# Reworking a Nanobody Against a DNA-Binding Protein from Frankia

The target is a DNA-binding protein from Frankia, possibly a single domain of it: MRGVDTSVLGSGRRRAQFLTDFGRGLAQSRGKDKQALAVLREAERLAPELVRTHPLVRETVAVMLQRARANVGGRDLRGLAYRMGIA

The starting binder is a nanobody, numbered here sequentially along its chain: QVQLAESGGGLVQAGGSLRLSCAASGRLSSFHIMGWFRQAPGKERDFVAGIFWREDETYYADSVKGRFTITRDNYKNTLYLQMDSLKPEDTAVYYCKGLLRRPGDDDDGVVWGQGTLVTVSS

Every structure and every gain, loss or tie described here was computed; none of it was measured at the bench.

## 1. I33F/Y59W/L100G

With I33F/Y59W/L100G, the binder was predicted to rank below the best design so far, which at this point was the starting design. That design stayed in place.

In the starting model, the binder's Ile33, in CDR1, sat against Phe18 and Phe22 of the target. Tyr59, in CDR2, lay against the target's Leu26 and Lys32. Leu100, in CDR3, made a hydrogen bond through its backbone to the target's Arg15. For the triple mutant, the model could not settle on a placement, so there were no new contacts to read. Glycine does remove a greasy side chain and loosen the backbone, which may have hurt, but with three edits made together the blame can't be assigned.

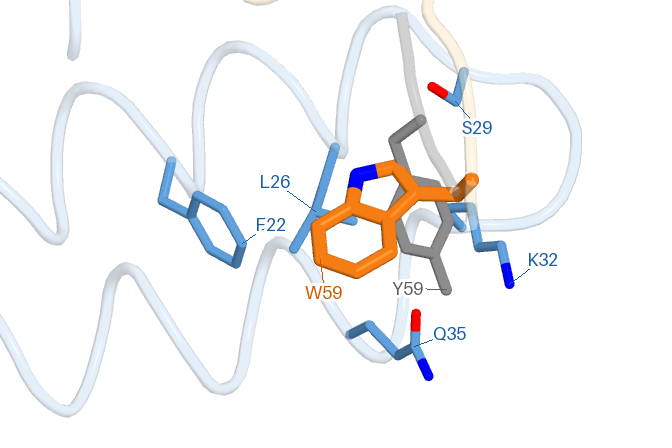
Close-up of Y59W, with the old side chain in gray, the new one in orange and target residues Phe22, Leu26, Ser29, Lys32 and Gln35 in blue. Throughout, dashed lines are the polar contacts of just the one model drawn; the text counts only contacts that most of the models share.

## 2. I33H

Put simply, I33H was predicted to make this binder stick to the target much less tightly. The starting design remained the best so far.

This time the edit stood alone. Ile33 had offered a purely greasy side chain to two target phenylalanines, Phe18 and Phe22. Histidine is aromatic, but it is also polar, and the model found no dependable pose for the mutant. A likely reason is that a polar ring is a poor replacement for an aliphatic side chain in such oily surroundings.

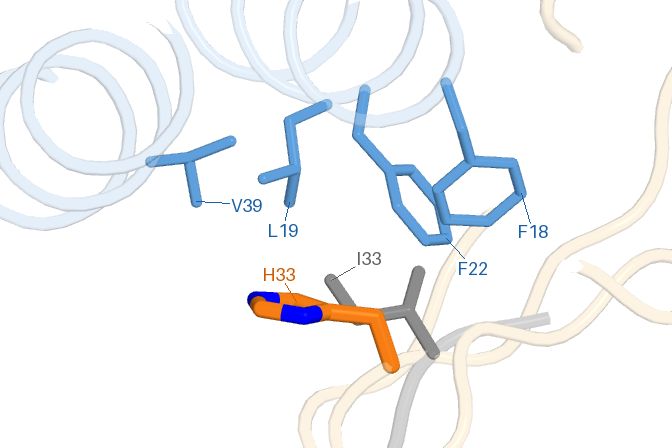
Close-up of I33H, with target residues Phe18, Leu19, Phe22 and Val39.

## 3. Y59D

Consider Y59D. Relative to the best design so far, the predicted affinity of this binder for the target was lowered, and the edit was not kept.

Tyr59 had used its broad ring to cover Leu26 and the side chain of Lys32 on the target. Aspartate is small and negatively charged. One might hope it would pair with the positive Lys32, but no reliable pose emerged to show such a pairing. The loss of the aromatic surface probably mattered more than any attraction between charges.

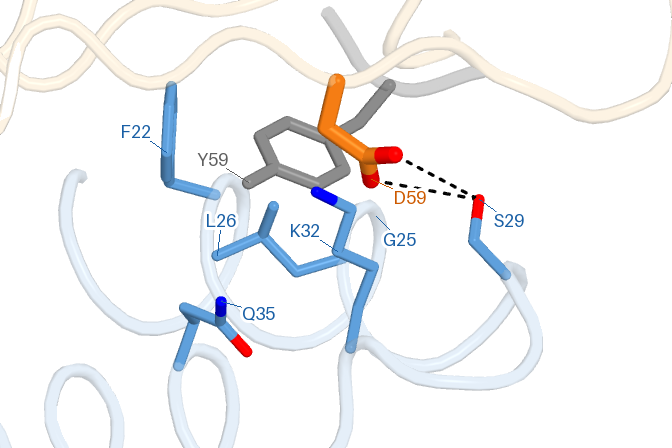
Close-up of Y59D, with target residues Phe22, Gly25, Leu26, Ser29, Lys32 and Gln35.

## 4. D107L/D108I

With D107L/D108I, the binder was expected to rank far below the best design so far. The starting design held its place.

Both positions are in CDR3, near the target's arginines. Asp107 had only a glancing contact with Arg14. Asp108 did more: it lay against Ser11 and made a backbone hydrogen bond to Arg15. The mutant's pose was too uncertain to say what became of either. Two negative charges had been exchanged for two greasy side chains beside a positively charged stretch of the target, and that is a plausible reason for the predicted drop. The pair can't be separated here.

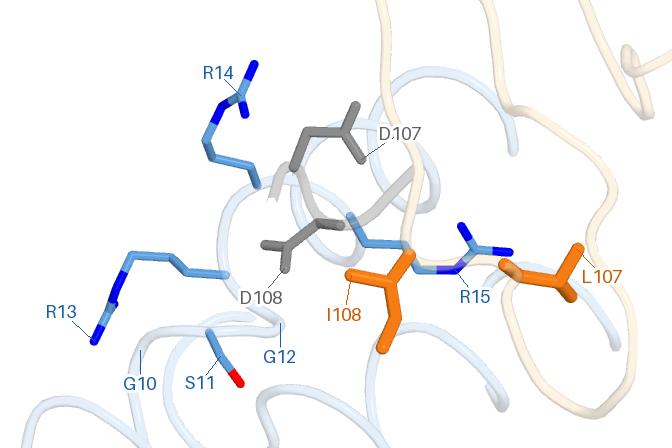
Close-up of D107L/D108I, laid onto the earlier design's pose, with target residues Gly10, Ser11, Gly12, Arg13, Arg14 and Arg15.

## 5. V110E

Put simply, V110E was predicted to make this binder stick to the target less tightly. It was set aside.

Val110, at the far end of CDR3, had touched Arg14, Arg15 and Phe18 of the target. With two arginines so close, a glutamate looks tempting on paper. Yet the model gave no trustworthy placement for the mutant. Perhaps the cost of putting a charge near Phe18 outweighed the appeal of the arginines, though the contacts can't confirm it.

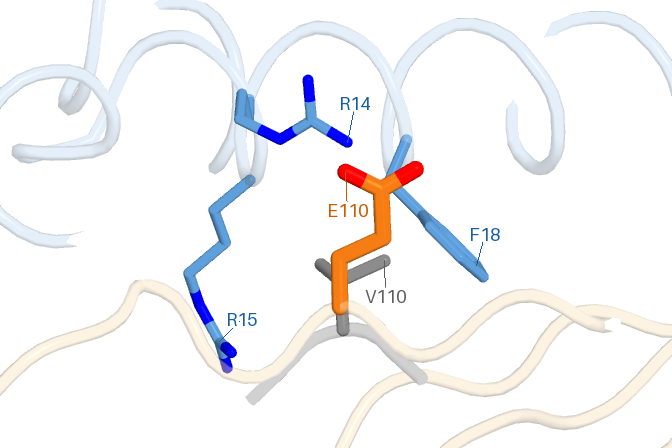
Close-up of V110E, with target residues Arg14, Arg15 and Phe18.

## 6. G98N/L100N

Consider G98N/L100N. Relative to the best design so far, the predicted affinity of this binder was lowered by a wide margin, so the starting design carried on.

Gly98 had made only slight contact with the target's Phe18, while Leu100 supplied its backbone hydrogen bond to Arg15. An asparagine at 100 still has a backbone, so the bond was not ruled out by chemistry; the model simply offered no firm pose in which to look for it. Two polar side chains entering a partly greasy stretch of CDR3 may have been unwelcome, but which one did more harm is unknown.

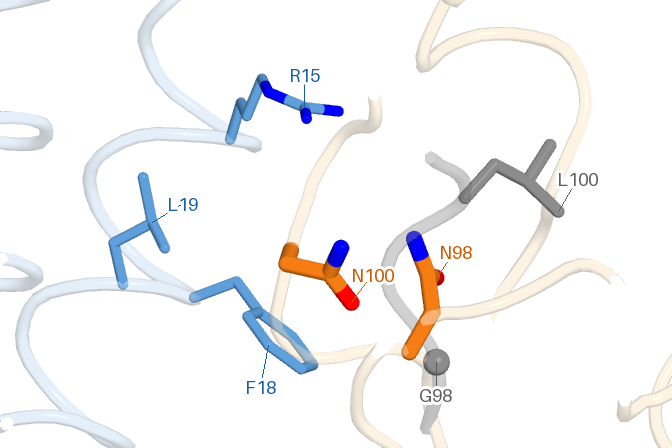
Close-up of G98N/L100N, laid onto the earlier design's pose, with target residues Arg15, Phe18 and Leu19.

## 7. F52W/Y59D/G109Q

With F52W/Y59D/G109Q, the binder was predicted to rank below the best design so far, and nothing was carried forward.

Phe52, in CDR2, had rested against the target's Phe22, Leu26 and Val39. Tyr59 covered Leu26 and Lys32, and Gly109 just grazed Arg15. The mutant had no pose worth interpreting. Y59D had already been predicted to weaken the binder on its own, so it may have contributed here. The separate effects of the larger ring at 52 and the longer side chain at 109 remain open.

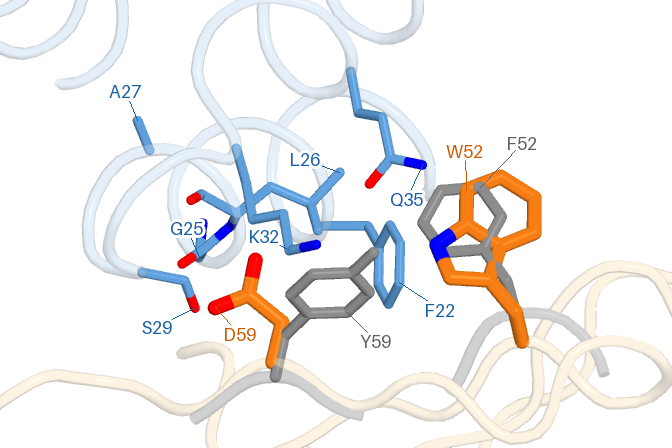
Close-up of F52W/Y59D, laid onto the earlier design's pose, with target residues Phe22, Gly25, Leu26, Ala27, Ser29, Lys32 and Gln35.

## 8. D107N

Put simply, D107N was predicted to make this binder stick to the target more tightly. It became the best design so far.

Asp107 had barely met the target's Arg14. Asn107 formed a hydrogen bond to Arg14 and lay against it. Elsewhere, Asp62 and Asp108 picked up contacts with Ser29 and Gly12, while Phe52 let go of Leu26. The new polar contact is a reasonable explanation for the gain. Why a neutral side chain should do better than a negative one beside an arginine is something the contacts don't settle.

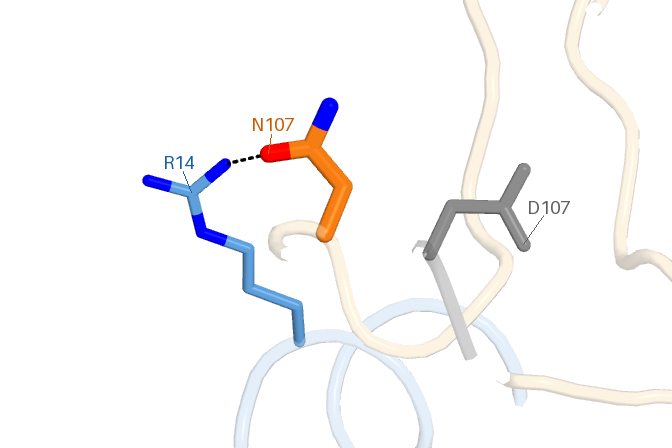
Close-up of D107N, with target residue Arg14.

## 9. I33T/Y59V/L99R

Consider I33T/Y59V/L99R. Relative to the best design so far, now the one carrying Asn107, the predicted affinity of this binder was sharply lowered. The Asn107 design stayed.

Three contact residues changed at once: Ile33, against Phe18 and Phe22; Tyr59, against Leu26 and Lys32; and Leu99, in CDR3, against Arg15, Phe18 and Leu19. No clear pose came back for the mutant. L99R placed a positive charge close to the target's own Arg15, so repulsion is one possible cause. The smaller side chains at 33 and 59 could also have cost contact.

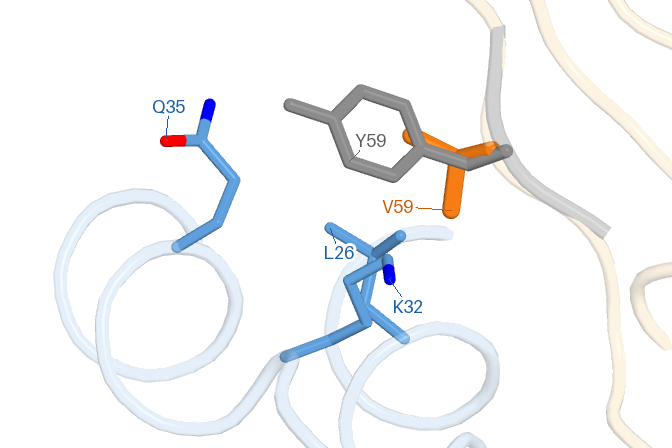
Close-up of Y59V, laid onto the earlier design's pose, with target residues Leu26, Lys32 and Gln35.

## 10. Y59R/L99F/L100Y

With Y59R/L99F/L100Y, the binder was predicted to rank far below the best design so far, which was left unchanged.

Before the edits, Tyr59 lay over Leu26 and Lys32, Leu99 sat among Arg15, Phe18 and Leu19, and the backbone of Leu100 held Arg15. Afterwards the model was unsure where the binder belonged. Y59R set a positive side chain near the target's positive Lys32, which may have been unfavorable. The two bulkier rings in CDR3 can't be judged separately.

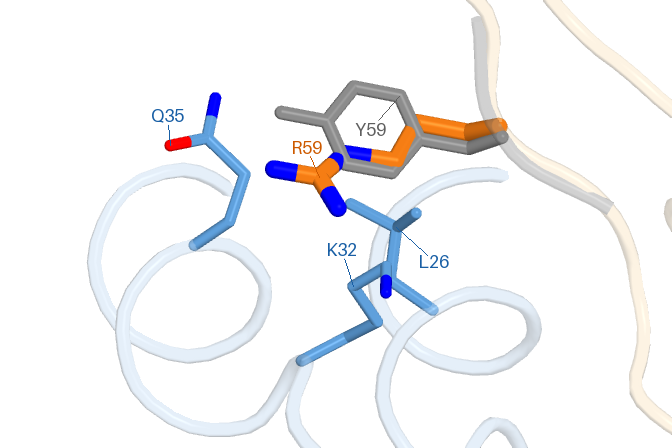
Close-up of Y59R, laid onto the earlier design's pose, with target residues Leu26, Lys32 and Gln35.

## 11. G104S/D108E

Put simply, G104S/D108E was predicted to make this binder stick to the target more tightly, and the double mutant became the best design so far.

Residue 104, in CDR3, had no lasting contact with the target before or after. At 108, the aspartate's side chain had hydrogen-bonded to the backbone of Arg14; the glutamate's reached the backbones of Arg13, Arg14 and Arg15. The residue's own backbone bond to Arg15 survived. Glutamate keeps the negative charge on a longer side chain, which fits the wider set of bonds. Still, the edits came as a pair, so Ser104 can't be excluded from the credit.

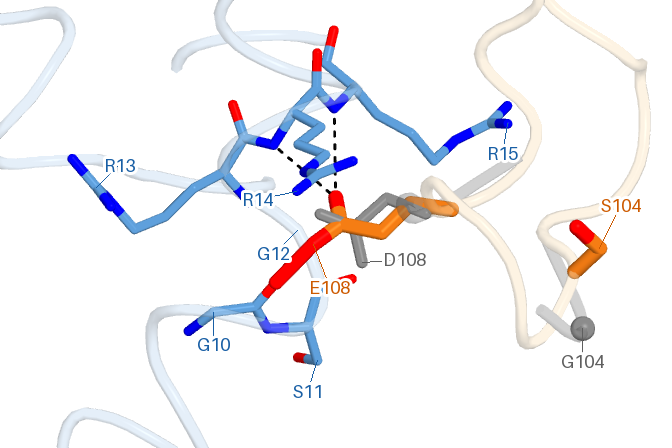
Close-up of G104S/D108E, with target residues Gly10, Ser11, Gly12, Arg13, Arg14 and Arg15.

## 12. H32Y/L99I/D105P

Consider H32Y/L99I/D105P. Relative to the best design so far, the predicted affinity of this binder was raised, and all three edits were carried forward.

In CDR1, His32 had only brushed the target's Glu42; Tyr32 lay against it and formed a hydrogen bond. In CDR3, Ile99 kept Arg15 and Phe18 but gave up Leu19. Residue 105 had no steady contact in either version. The new bond from Tyr32 is the most visible addition, but the contacts alone can't divide the gain among the three edits.

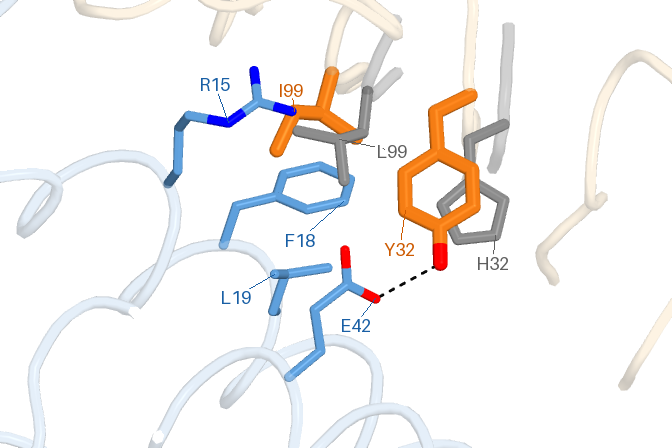
Close-up of H32Y/L99I, with target residues Arg15, Phe18, Leu19 and Glu42.

## 13. F52W/N107W

With F52W/N107W, the binder was predicted to rank far below the best design so far. Phe52 and Asn107 were retained.

Here the model did give contacts. Trp52 traded Phe22 for Leu26, Gln35 and Val39, so that position was hardly idle. Trp107, however, had no steady contact, where Asn107 had hydrogen-bonded to Arg14. Losing that polar partner probably contributed to the fall, though the two edits were not tested apart.

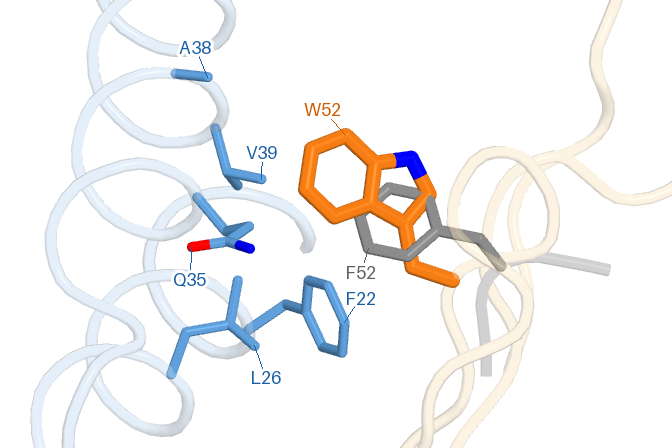
Close-up of F52W, with target residues Phe22, Leu26, Gln35, Ala38 and Val39.

## 14. G50S/Y59W

Put simply, G50S/Y59W was predicted to make this binder stick to the target less tightly. The previous best remained.

Ser50, in CDR2, now lay against Phe22, which Gly50 had scarcely met. Trp59 kept Tyr59's neighbors: Leu26, Lys32 and Gln35. Lys97 and Ile99 also gained Phe22. Against that, Phe47 lost Phe22, Asn107 lost its packing on Arg14, and Glu108 lost its packing on Arg15. Weaker contact with the arginines may be part of the story, but the tally is mixed and doesn't fully explain the result.

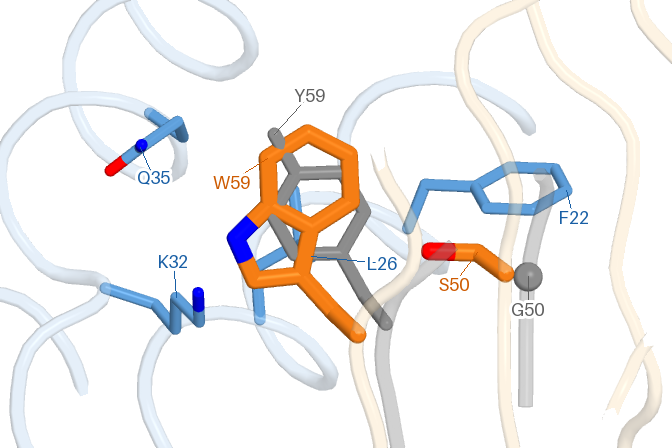
Close-up of G50S/Y59W, with target residues Phe22, Leu26, Lys32 and Gln35.

## 15. E57D

Consider E57D. Relative to the best design so far, the predicted affinity of this binder was raised, and Asp57 was carried forward.

Glu57, in CDR2, had no steady partner on the target. Asp57 formed a salt bridge with Lys32. The charge was the same and only the side chain was shorter, so the new pairing of opposite charges is the likeliest source of the gain. Contacts also shifted nearby: Tyr59 reached Gly25, Lys97 and Ile99 gained Phe22, and some packing by Phe47, Ile99 and Asn107 was lost.

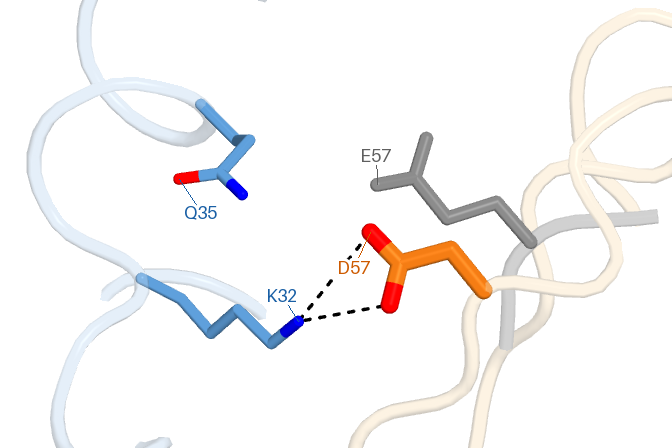
Close-up of E57D, with target residues Lys32 and Gln35.

## 16. M34L/F52L/Y59F

With M34L/F52L/Y59F, the binder was predicted to rank alongside the best design so far. The edits were not adopted.

Residue 34, in CDR1, only skimmed Phe22 in both versions. Leu52 kept Leu26 and Gln35 but lost Val39. Phe59 gained Phe22, kept Gly25 and Leu26, and lost Ser29 and Lys32. Around them, Ile33 gained Val39 and Phe47 regained Phe22, while Lys97 lost its salt bridge with Asp21. Greasy side chains had replaced greasy or aromatic ones, and the gains and losses may roughly have cancelled.

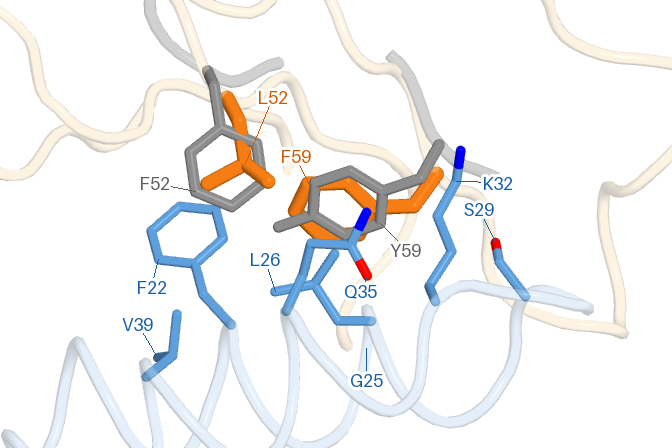
Close-up of F52L/Y59F, with target residues Phe22, Gly25, Leu26, Ser29, Lys32, Gln35 and Val39.

## The best design and what this target wants

The overall best was the E57D mutant, which also carried H32Y, L99I, G104S, D105P, D107N and D108E. It was predicted to rank far above the starting design: QVQLAESGGGLVQAGGSLRLSCAASGRLSSFYIMGWFRQAPGKERDFVAGIFWREDDTYYADSVKGRFTITRDNYKNTLYLQMDSLKPEDTAVYYCKGILRRPSPDNEGVVWGQGTLVTVSS

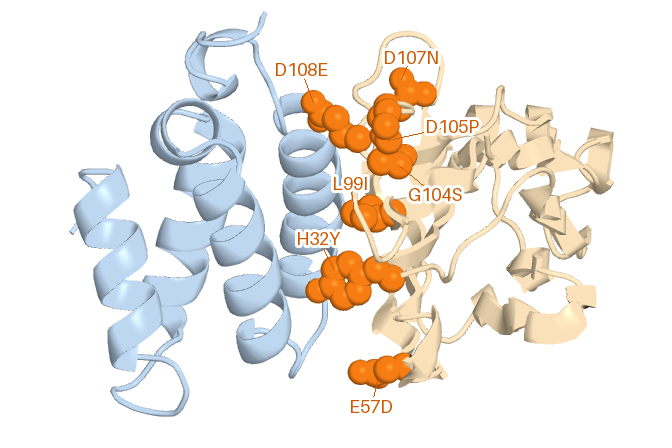
The whole final complex, with the target in pale blue, the binder in pale orange and the side chains that differ from the start as orange spheres.

The predictions favor a binder with a greasy center and well-placed polar groups around it. The center is the target's Phe18, Phe22 and Leu26. Position 33 wants an aliphatic side chain such as isoleucine; histidine alone was predicted to be much worse. Position 59 wants an aromatic ring. Tyrosine served well, phenylalanine was tolerated in a neutral combination, and aspartate alone was predicted to weaken binding. Phenylalanine suits position 52; leucine was tolerated in that same combination, while tryptophan appeared only in mutants that fell. At 99, isoleucine or leucine looks suitable, with arginine and phenylalanine seen only in losing combinations.

Around Arg13, Arg14 and Arg15, the predictions favor asparagine at 107 and, less certainly because it arrived with G104S, glutamate at 108. Negative charge is no cure-all here: at 110, valine was preferred to glutamate. Near Lys32, aspartate at 57 has the clearest support, since it was tested alone, yet the same residue at 59 was unfavorable. Charge has to be matched to position.

Leucine at 100 is worth keeping for now, since every mutant that changed it was predicted to lose, though never by that edit alone. The things to avoid are polar or charged replacements at the greasy contacts, and greasy ones at 107 and 108, where the evidence comes from combined edits.